# Side-chain substitutions in a nanobody designed against ribosomal protein bL17

The target was bL17, a protein of the bacterial large ribosomal subunit. The binding site comprised its arginine-rich N-terminal segment, the helix that follows, and neighbouring strand, helix and loop surfaces.

Target sequence: MARSRLRRVSGARKALLRSLVTALFQYGRITTTESKAKELRHVADKMISLAKRGDLHARRQAEAFIMDKAVTKKLFDETAKKYTERNGGYTRVLKLEARLGDNAPQAIIELVD

Starting nanobody sequence: QVQLQESGGGLVQPGGSLRLSCAASGFIIGDSTMSWVRQAPGEGREWVSTILAGSRPSYYADSVKGRFTIARDNVKNTLYLLMDSLKSDDTAVYYCARVDEDTLDLEYWGQGTQVTVSS

Predicted complex (target, then binder):
């Protein structure tokens, strides 16, 4: 099968991004490509900013994106409290060894303590 | 050569169960993020479920959460979708796909397998 032209699937890209963000908050760290880790940093900062606000509207916004209600609850009730004195920089990207061939560079993205 | 071949569809009564299979060749399925998508008659394509590469978790669309389970067997290089408590709204052609983690696009899929839920 040649590469498919079924690239426009309703909600697929967003669901994949949501899945990676949900995994990041659930486990505190994930491995992905370096490019995706940088994109995840941006989205994670938005989610933590919502959790720092803590109001009902912010929680509803986060629940609409994060695919697990328990993960959202942890984000608002526990994770965000670590960052009350910080404005941004809530994640760290750790570059892994470069791969030979066609593989994209890998990285770990993790929440800052 | 990357190929994906779906099978296991059929006609089933509401409340019934099916297991869809997606045989992969040309790559190691455990090293890839994989998705199931479906297309109902006259509808656009809808994301159903994703299993992240490695030992990372799986995620589901709200419409199927709690009823469907995505899994893979690395020995057989095969992706599965276990479908329980099927409803008429689940009637569709189901496709498995490999995800490009850089773009989050669905790169490859097969011809699909038809699932029909009818009394």
């Amino acid at each position: 099968m040649a590469r498919s032209r079924l690239r426009r699937v309703s909600g697929a890209r967003k669901a994949l991004l949501r899945s990676l963000v949900t995994a990041l908050f659930q486990y505190g760290r994930i491995t992905t490509t370096e490019s995706k880790a940088k994109e995840l940093r941006h989205v994670a900062d938005k989610m933590i900013s919502l959790a720092k606000r803590g109001d009902l509207h912010a929680r509803r916004q986060a629940e609409a994106f994060i695919m697990d209600k328990a993960v959202t609850k942890k984000l608002f009730d526990e994770t965000a409290k670590k960052y009350t004195e910080r404005n941004g920089g809530y994640t760290r990207v750790l570059k892994l060894e470069a791969r030979l061939g066609d593989n994209a560079p890998q990285a770990i993205i993790e929440l800052v303590d | 050569q990357v190929q994906l071949q779906e099978s296991g569809g059929g006609l089933v009564q509401p409340g019934g169960s099916l297991r869809l299979s997606c045989a992969a060749s040309g790559f190691i399925i455990g090293d890839s993020t994989m998705s199931w998508v479906r297309q109902a008659p006259g509808e656009g394509r809808e994301w159903v479920s994703t299993i992240l590469a490695g030992s990372r978790p799986s995620y589901y669309a709200d419409s199927v959460k709690g009823r469907f389970t995505i899994a893979r067997d690395n020995v057989k290089n095969t992706l599965y979708l276990l479908m329980d408590s099927l409803k008429s709204d689940d009637t569709a052609v189901y496709y498995c796909a490999r995800v490009d983690e850089d773009t989050l696009d669905l790169e490859y899929w097969g011809q699909g397998t038809q699932v029909t839920v009818s009394s």

None of these binders was made or assayed, and all structures and binding effects were computed. Numbering is sequential along each chain, without an antibody scheme. Each variant was compared with the parent sequence, the best design up to that point, and substitutions were carried forward only where stated. CDR1, CDR2 and CDR3 denote the binder's variable loops.

## 1. Ser35→Arg and Leu104→Gly

Binder Ser35 in CDR1 grazed target Leu16, while Leu104 in CDR3 lay against target Leu16, Leu17, Leu20 and Lys36. Ser35→Arg and Leu104→Gly were modeled together and appeared to impair binding severely.

No reliable bound arrangement emerged. Glycine may have removed useful nonpolar contact, or arginine may have crowded the target helix, but the effects were not separated.

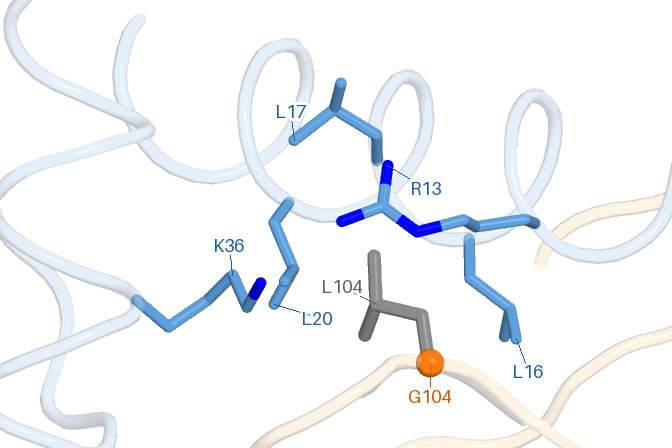
Leu104→Gly is overlaid on the parent's pose, with the old side chain gray, the new residue orange, and target Arg13, Leu16, Leu17, Leu20 and Lys36 blue. In every panel, a dashed line is a polar contact in that particular model; only those that persist from model to model count as bonds in the text.

## 2. Asp102→Leu and Leu104→Asp

The backbone of binder Asp102 hydrogen-bonded to target Lys36, and binder Leu104 covered the target's helical leucines. For Asp102→Leu with Leu104→Asp, binding was expected to hold about level.

Leu102 found no lasting partner. Asp104 formed backbone hydrogen bonds with target Lys14 and Ala15 and a salt bridge with Lys36, but approached the like-charged target Glu39. Contacts also shifted elsewhere, suggesting a rearranged interface in which gains offset losses.

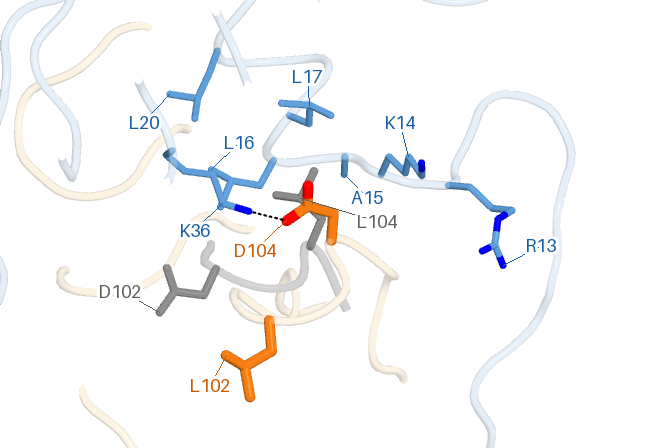
Leu104→Asp and Asp102→Leu are shown with target Lys14, Ala15, Leu16, Leu17, Leu20 and Lys36.

## 3. Ser32→Tyr

Binder Ser32 in CDR1 had no persistent contact with the target. The Ser32→Tyr variant was predicted to bind more tightly and became the parent sequence.

The tyrosine rested against target Arg99, while binder Tyr108 lost contact with target Arg3. The larger ring probably reached a target loop that serine could not, although the Arg99 contact was not consistently retained afterward.

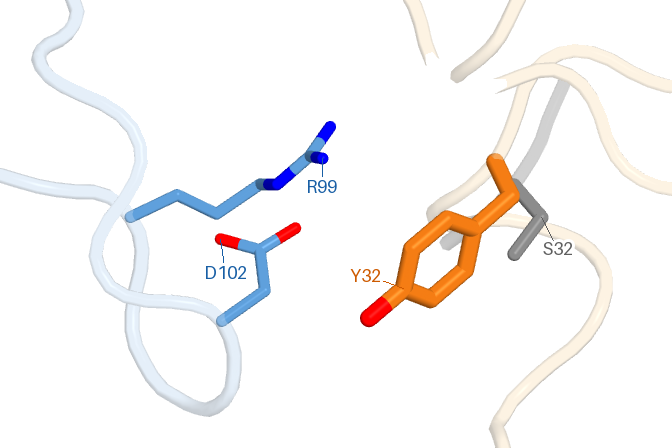
Ser32→Tyr is shown with target Arg99 and Asp102.

## 4. Glu101→Ile

Binder Glu101 in CDR3 made a hydrogen bond to target Thr32. After Glu101→Ile, predicted affinity improved, and the substitution was carried forward.

Isoleucine met target Leu20, and neighbouring binder Asp102 gained a hydrogen bond to target Thr33. A plausible benefit was the removal of a charged group from the edge of a nonpolar patch, where shedding water is costly.

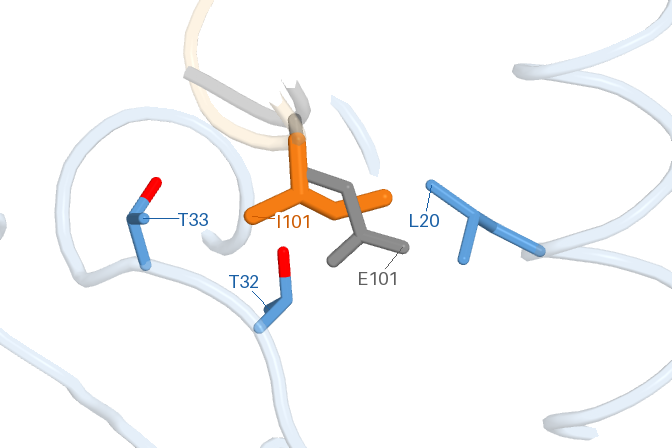
Glu101→Ile is shown with target Leu20, Thr32 and Thr33.

## 5. Ser55→Leu

Binder Ser55 in CDR2 lacked a regular partner on the target. Here Ser55→Leu kept computed binding roughly steady.

The leucine did not engage the target either, so its added nonpolar surface apparently went unused.

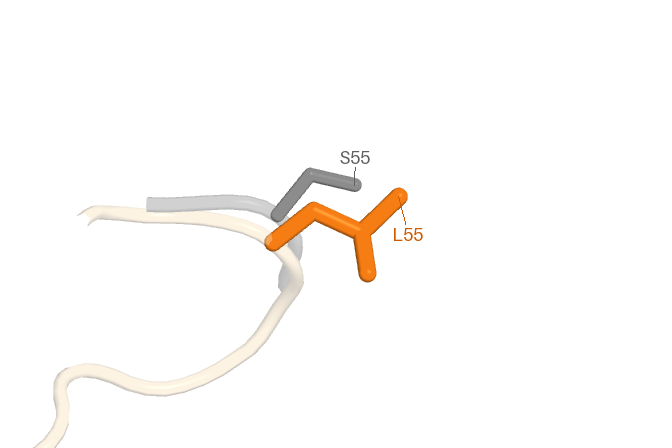
Ser55→Leu is shown with no target residue near enough to draw.

## 6. Leu104→Asp

Binder Leu104 now sat among target Arg13, Leu16, Leu17 and Lys36. Leu104→Asp was modeled alone and appeared to weaken binding greatly.

The binder could not be placed with confidence. A carboxylate probably suited the target's leucines poorly unless the interface rearranged. Such a rearrangement seemed to occur in variant 2, which also carried Asp102→Leu and had a different parent sequence.

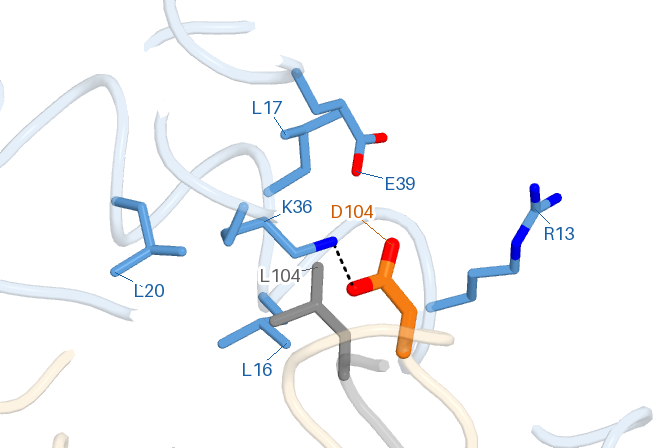
Leu104→Asp is shown with target Arg13, Leu16, Leu17, Leu20, Lys36 and Glu39.

## 7. Tyr32→Arg and Ile101→Ala

In this parent sequence, binder Tyr32 had no stable contact, and binder Ile101 touched target Leu20. For Tyr32→Arg with Ile101→Ala, the model expected little change in binding.

Arg32 stayed unengaged, and Ala101 only brushed target Thr32, Thr33 and Lys36. Binder Leu104 took up contact with target Leu20, while binder Tyr59 lost its hydrogen bond to target Gln26. Leu104 may have compensated for the smaller side chain, and the gain in variant 4 may have owed more to losing glutamate than to adding isoleucine.

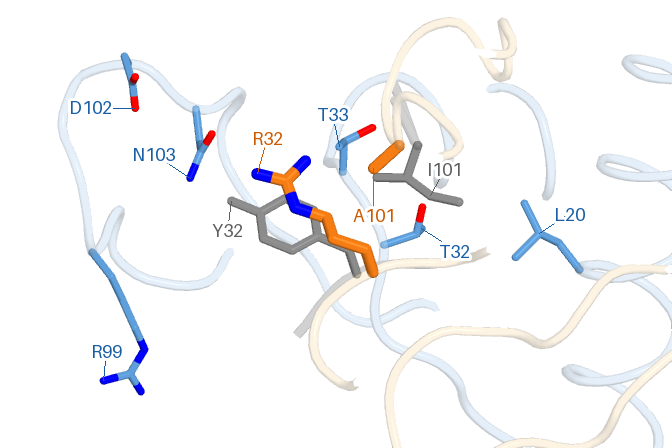
Ile101→Ala and Tyr32→Arg are shown with target Leu20, Thr32, Thr33, Arg99 and Asp102.

## 8. Tyr59→Glu and Asp102→Thr

Binder Tyr59 in CDR2 lay across target Ser19, Thr22, Ala23 and Met67, hydrogen-bonding to Gln26 and the Ala23 backbone. Binder Asp102 hydrogen-bonded to target Thr33 and, through its backbone, to Lys36. The variant with Tyr59→Glu and Asp102→Thr was predicted to bind far less tightly than the parent sequence.

No dependable complex was obtained. Both substitutions altered well-connected residues, so either could have been responsible.

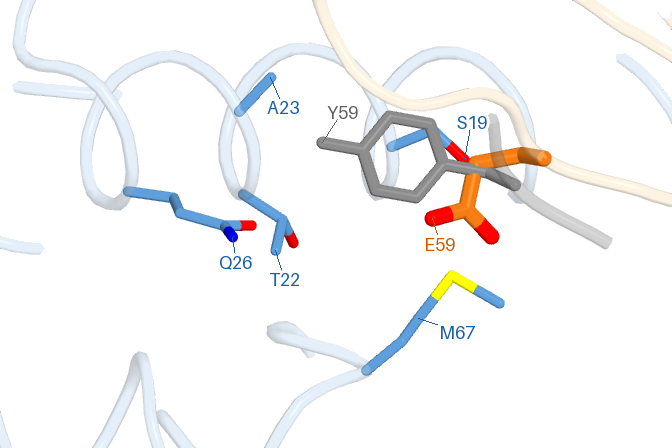
Tyr59→Glu is shown with target Ser19, Thr22, Ala23, Gln26 and Met67.

## 9. Tyr59→Trp

Binder Tyr59 combined ring contacts with hydrogen bonds near the end of the target helix. After Tyr59→Trp, predicted affinity was sharply reduced.

Tryptophan touched target Ser19, Thr22, Met67 and Asp68 and hydrogen-bonded to the Ser19 backbone, but the bonds to Ala23 and Gln26 were gone. Binder Tyr32 regained contact with target Arg99. An aromatic ring alone seemed insufficient, with tyrosine's size and hydroxyl probably fitting this surface better.

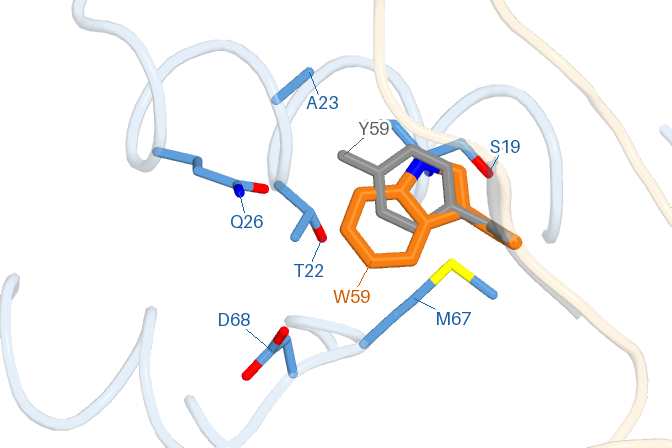
Tyr59→Trp is shown with target Ser19, Thr22, Ala23, Gln26, Met67 and Asp68.

## 10. Tyr59→Asn

The ring of binder Tyr59 bridged the target helix and target Met67. Here Tyr59→Asn lowered modeled binding by a wide margin.

The variant had no trustworthy bound geometry. Asparagine can form hydrogen bonds, but it was presumably too short to reach the same partners or replace the ring's surface.

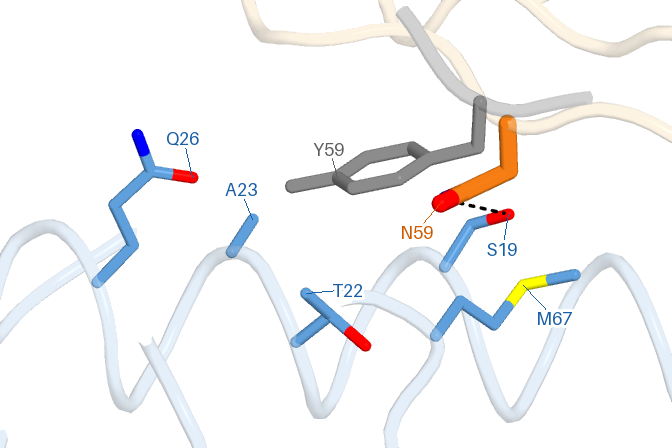
Tyr59→Asn is shown with target Ser19, Thr22, Ala23, Gln26 and Met67.

## 11. Leu104→Trp and Glu107→Phe

In the binder's CDR3, Leu104 contacted target Arg13, Leu16, Leu17 and Lys36, whereas Glu107 had no consistent partner. When modeled together, Leu104→Trp and Glu107→Phe appeared to impair binding heavily.

The binder's position was left uncertain. Tryptophan may have been too bulky for the space that leucine filled, although a contribution from phenylalanine could not be excluded.

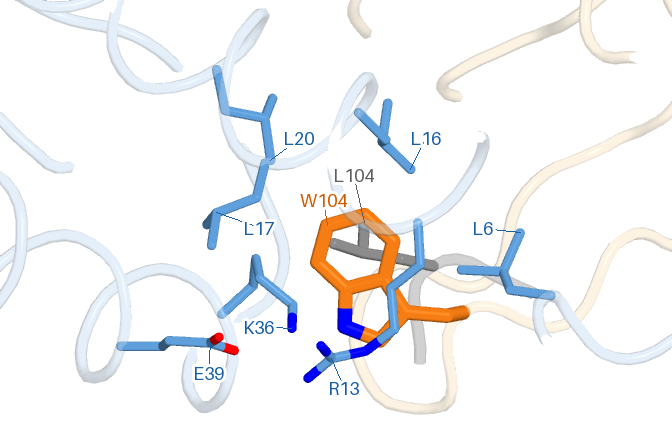
Leu104→Trp is shown with target Leu6, Arg13, Leu16, Leu17, Leu20 and Lys36.

## 12. Glu107→Asp

Binder Glu107 made no sustained contact with the target. For Glu107→Asp, binding was expected to stay about the same.

Aspartate was similarly unengaged. Shortening the side chain while keeping its charge probably changed little at the interface.

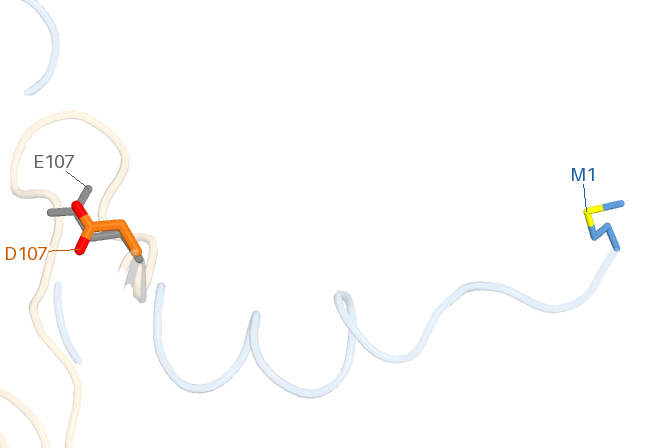
Glu107→Asp is shown with target Met1.

## 13. Asp102→Thr

Binder Asp102 touched and hydrogen-bonded to target Thr33, while its backbone bonded to target Lys36. The complex with the Asp102→Thr variant was computed to be much weaker than that of the parent sequence.

No convincing placement was found. The branched, neutral threonine may have disturbed these bonds or the loop's shape. Any need for aspartate seemed to depend on context, since leucine was tolerated alongside Leu104→Asp in variant 2, before the Thr33 bond had appeared.

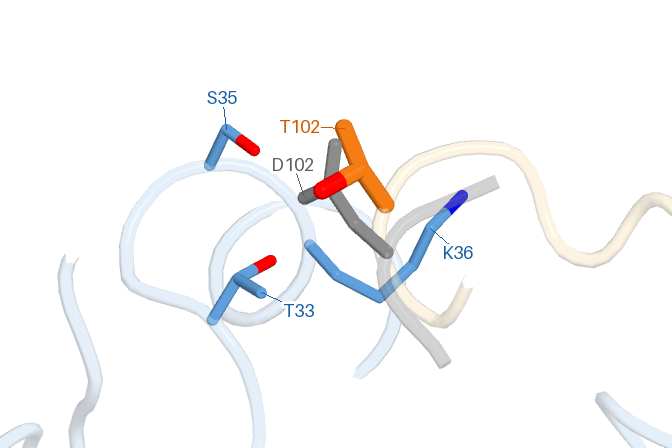
Asp102→Thr is shown with target Thr33, Ser35 and Lys36.

## 14. Ser55→Leu and Ser58→Gly

Neither Ser55 nor Ser58 in the binder's CDR2 held a contact with the target. After Ser55→Leu and Ser58→Gly, predicted affinity improved, and both entered the parent sequence.

Leu55 now lay against target Tyr27, while Gly58 had no stable partner. Binder Leu52 gained contact with target Ser19, and binder Tyr59 lost its hydrogen bond to the target Ala23 backbone. Because Ser55→Leu alone had been neutral, glycine may have let the loop bring leucine to the aromatic ring. Ser58→Gly was not examined alone.

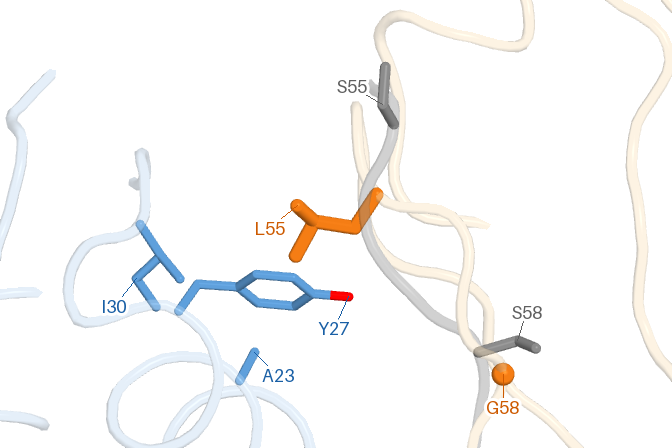
Ser55→Leu and Ser58→Gly are shown with target Ala23, Tyr27 and Ile30.

## 15. Glu107→His

In the new parent sequence, binder Glu107 skimmed target Arg3, Ser4 and Arg5. Here Glu107→His left predicted binding essentially steady.

Histidine made no lasting contact, and the hydrogen bond from binder Tyr59 to target Gln26 was lost. The negative charge at binder position 107 seemed to contribute little despite the nearby arginines.

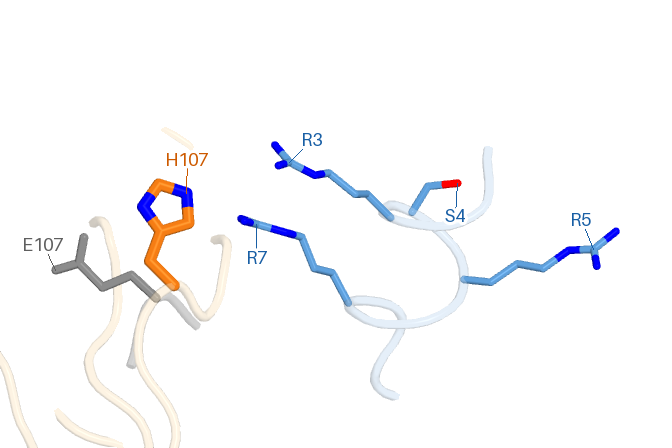
Glu107→His is shown with target Arg3, Ser4, Arg5 and Arg7.

## 16. Tyr108→Phe

Binder Tyr108, at the end of CDR3, rested on target Ala2 and Arg3. The modeled Tyr108→Phe substitution appeared to leave binding largely unaffected.

Phenylalanine did not maintain those contacts, suggesting that the tip of the target's N-terminal segment offered little stabilization.

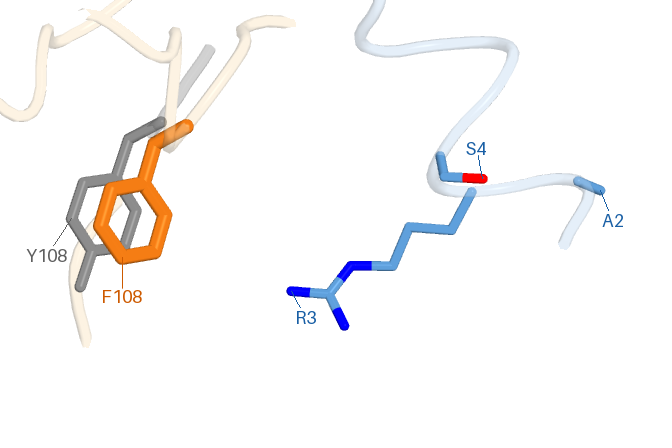
Tyr108→Phe is shown with target Ala2, Arg3 and Ser4.

## 17. Tyr108→Arg

Tyr108→Arg replaced the binder ring beside target Ala2 and Arg3 with a positively charged side chain. The model expected binding to hold near that of the parent sequence.

Arginine settled on no target residue. It may have remained in solvent, avoiding repulsion from the target's basic segment.

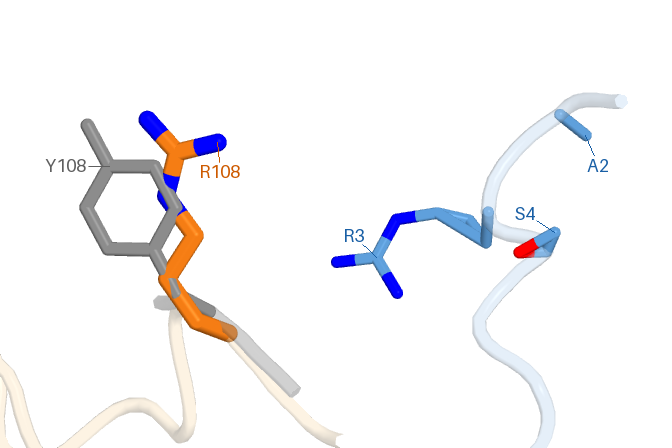
Tyr108→Arg is shown with target Ala2, Arg3 and Ser4.

## 18. Glu107→Asp

Glu107→Asp was examined again, now with binder Glu107 lightly touching target Arg3, Ser4 and Arg5. The variant was predicted to bind about as tightly as the parent sequence.

Aspartate kept only a glancing contact with target Ser4, consistent with a peripheral role for this position.

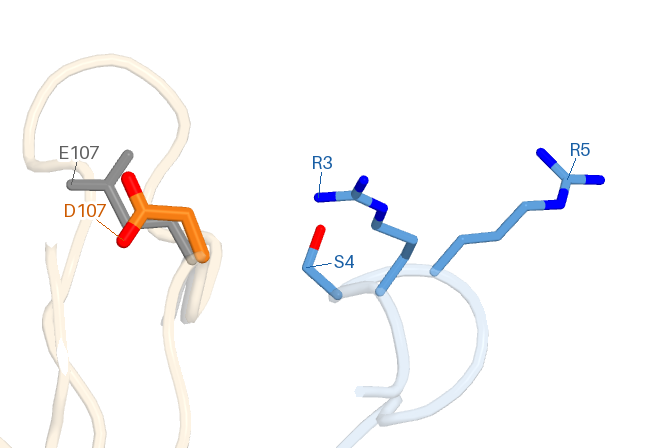
Glu107→Asp is shown with target Arg3, Ser4 and Arg5.

## 19. Leu106→Val and Tyr108→Ser

Binder Leu106 in CDR3 lay against target Leu6 and Val9 and shared a backbone hydrogen bond with Leu6. Binder Tyr108 touched target Ala2 and Arg3. After Leu106→Val and Tyr108→Ser, computed affinity was reduced.

Val106 kept only nonpolar contact with target Leu6, and Ser108 disengaged. Binder Ile101 moved from target Leu20 to Thr33, and binder Glu107 approached the like-charged target Asp102. Hydrogen bonds to target Gln26 and Lys36 were also lost. Since position 108 had tolerated other substitutions, the shorter valine was the likelier cause, though it was not isolated.

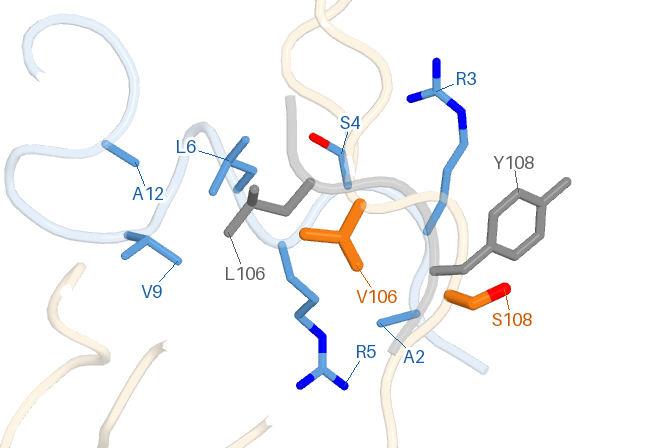
Leu106→Val and Tyr108→Ser are shown with target Ala2, Arg3, Leu6 and Val9.

## Final design and target preferences

Variant 14 was the best design, carrying Ser32→Tyr, Ser55→Leu, Ser58→Gly and Glu101→Ile. It was predicted to bind far better than the starting nanobody, with moderate confidence in the modeled interface.

Final nanobody sequence: QVQLQESGGGLVQPGGSLRLSCAASGFIIGDYTMSWVRQAPGEGREWVSTILAGLRPGYYADSVKGRFTIARDNVKNTLYLLMDSLKSDDTAVYYCARVDIDTLDLEYWGQGTQVTVSS

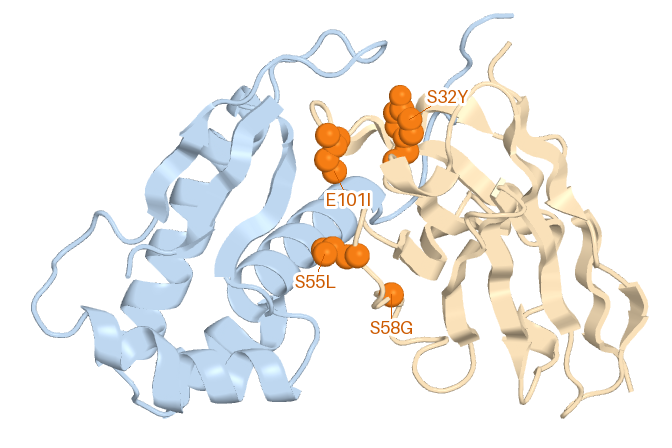
The final complex is shown with the target pale blue, the binder pale orange, and side chains that differ from the start as orange spheres.

The predictions favored a binder anchored by Tyr59 along the target helix, Leu104 against target Leu16 and Leu17, and Asp102 beside target Thr33 and Lys36. Binder Leu106 and framework residues Val37, Arg45 and Trp109 gathered around target Leu6 and Val9, although the framework was not varied.

Around this core, the predictions favored an uncharged, nonpolar residue at binder position 101, and binder Leu55 near target Tyr27 when paired with Gly58. Tyrosine was preferred to serine at binder position 32 and hydrogen-bonded to target Asp102 in the final model. Binder positions 107 and 108 accepted varied side chains.

The predictions argued against replacing binder Tyr59 with a larger ring or a short polar group, and against introducing Thr102 or Asp104 alone. Glycine or tryptophan at binder position 104 and valine at 106 also looked best avoided, though each was seen only alongside another substitution.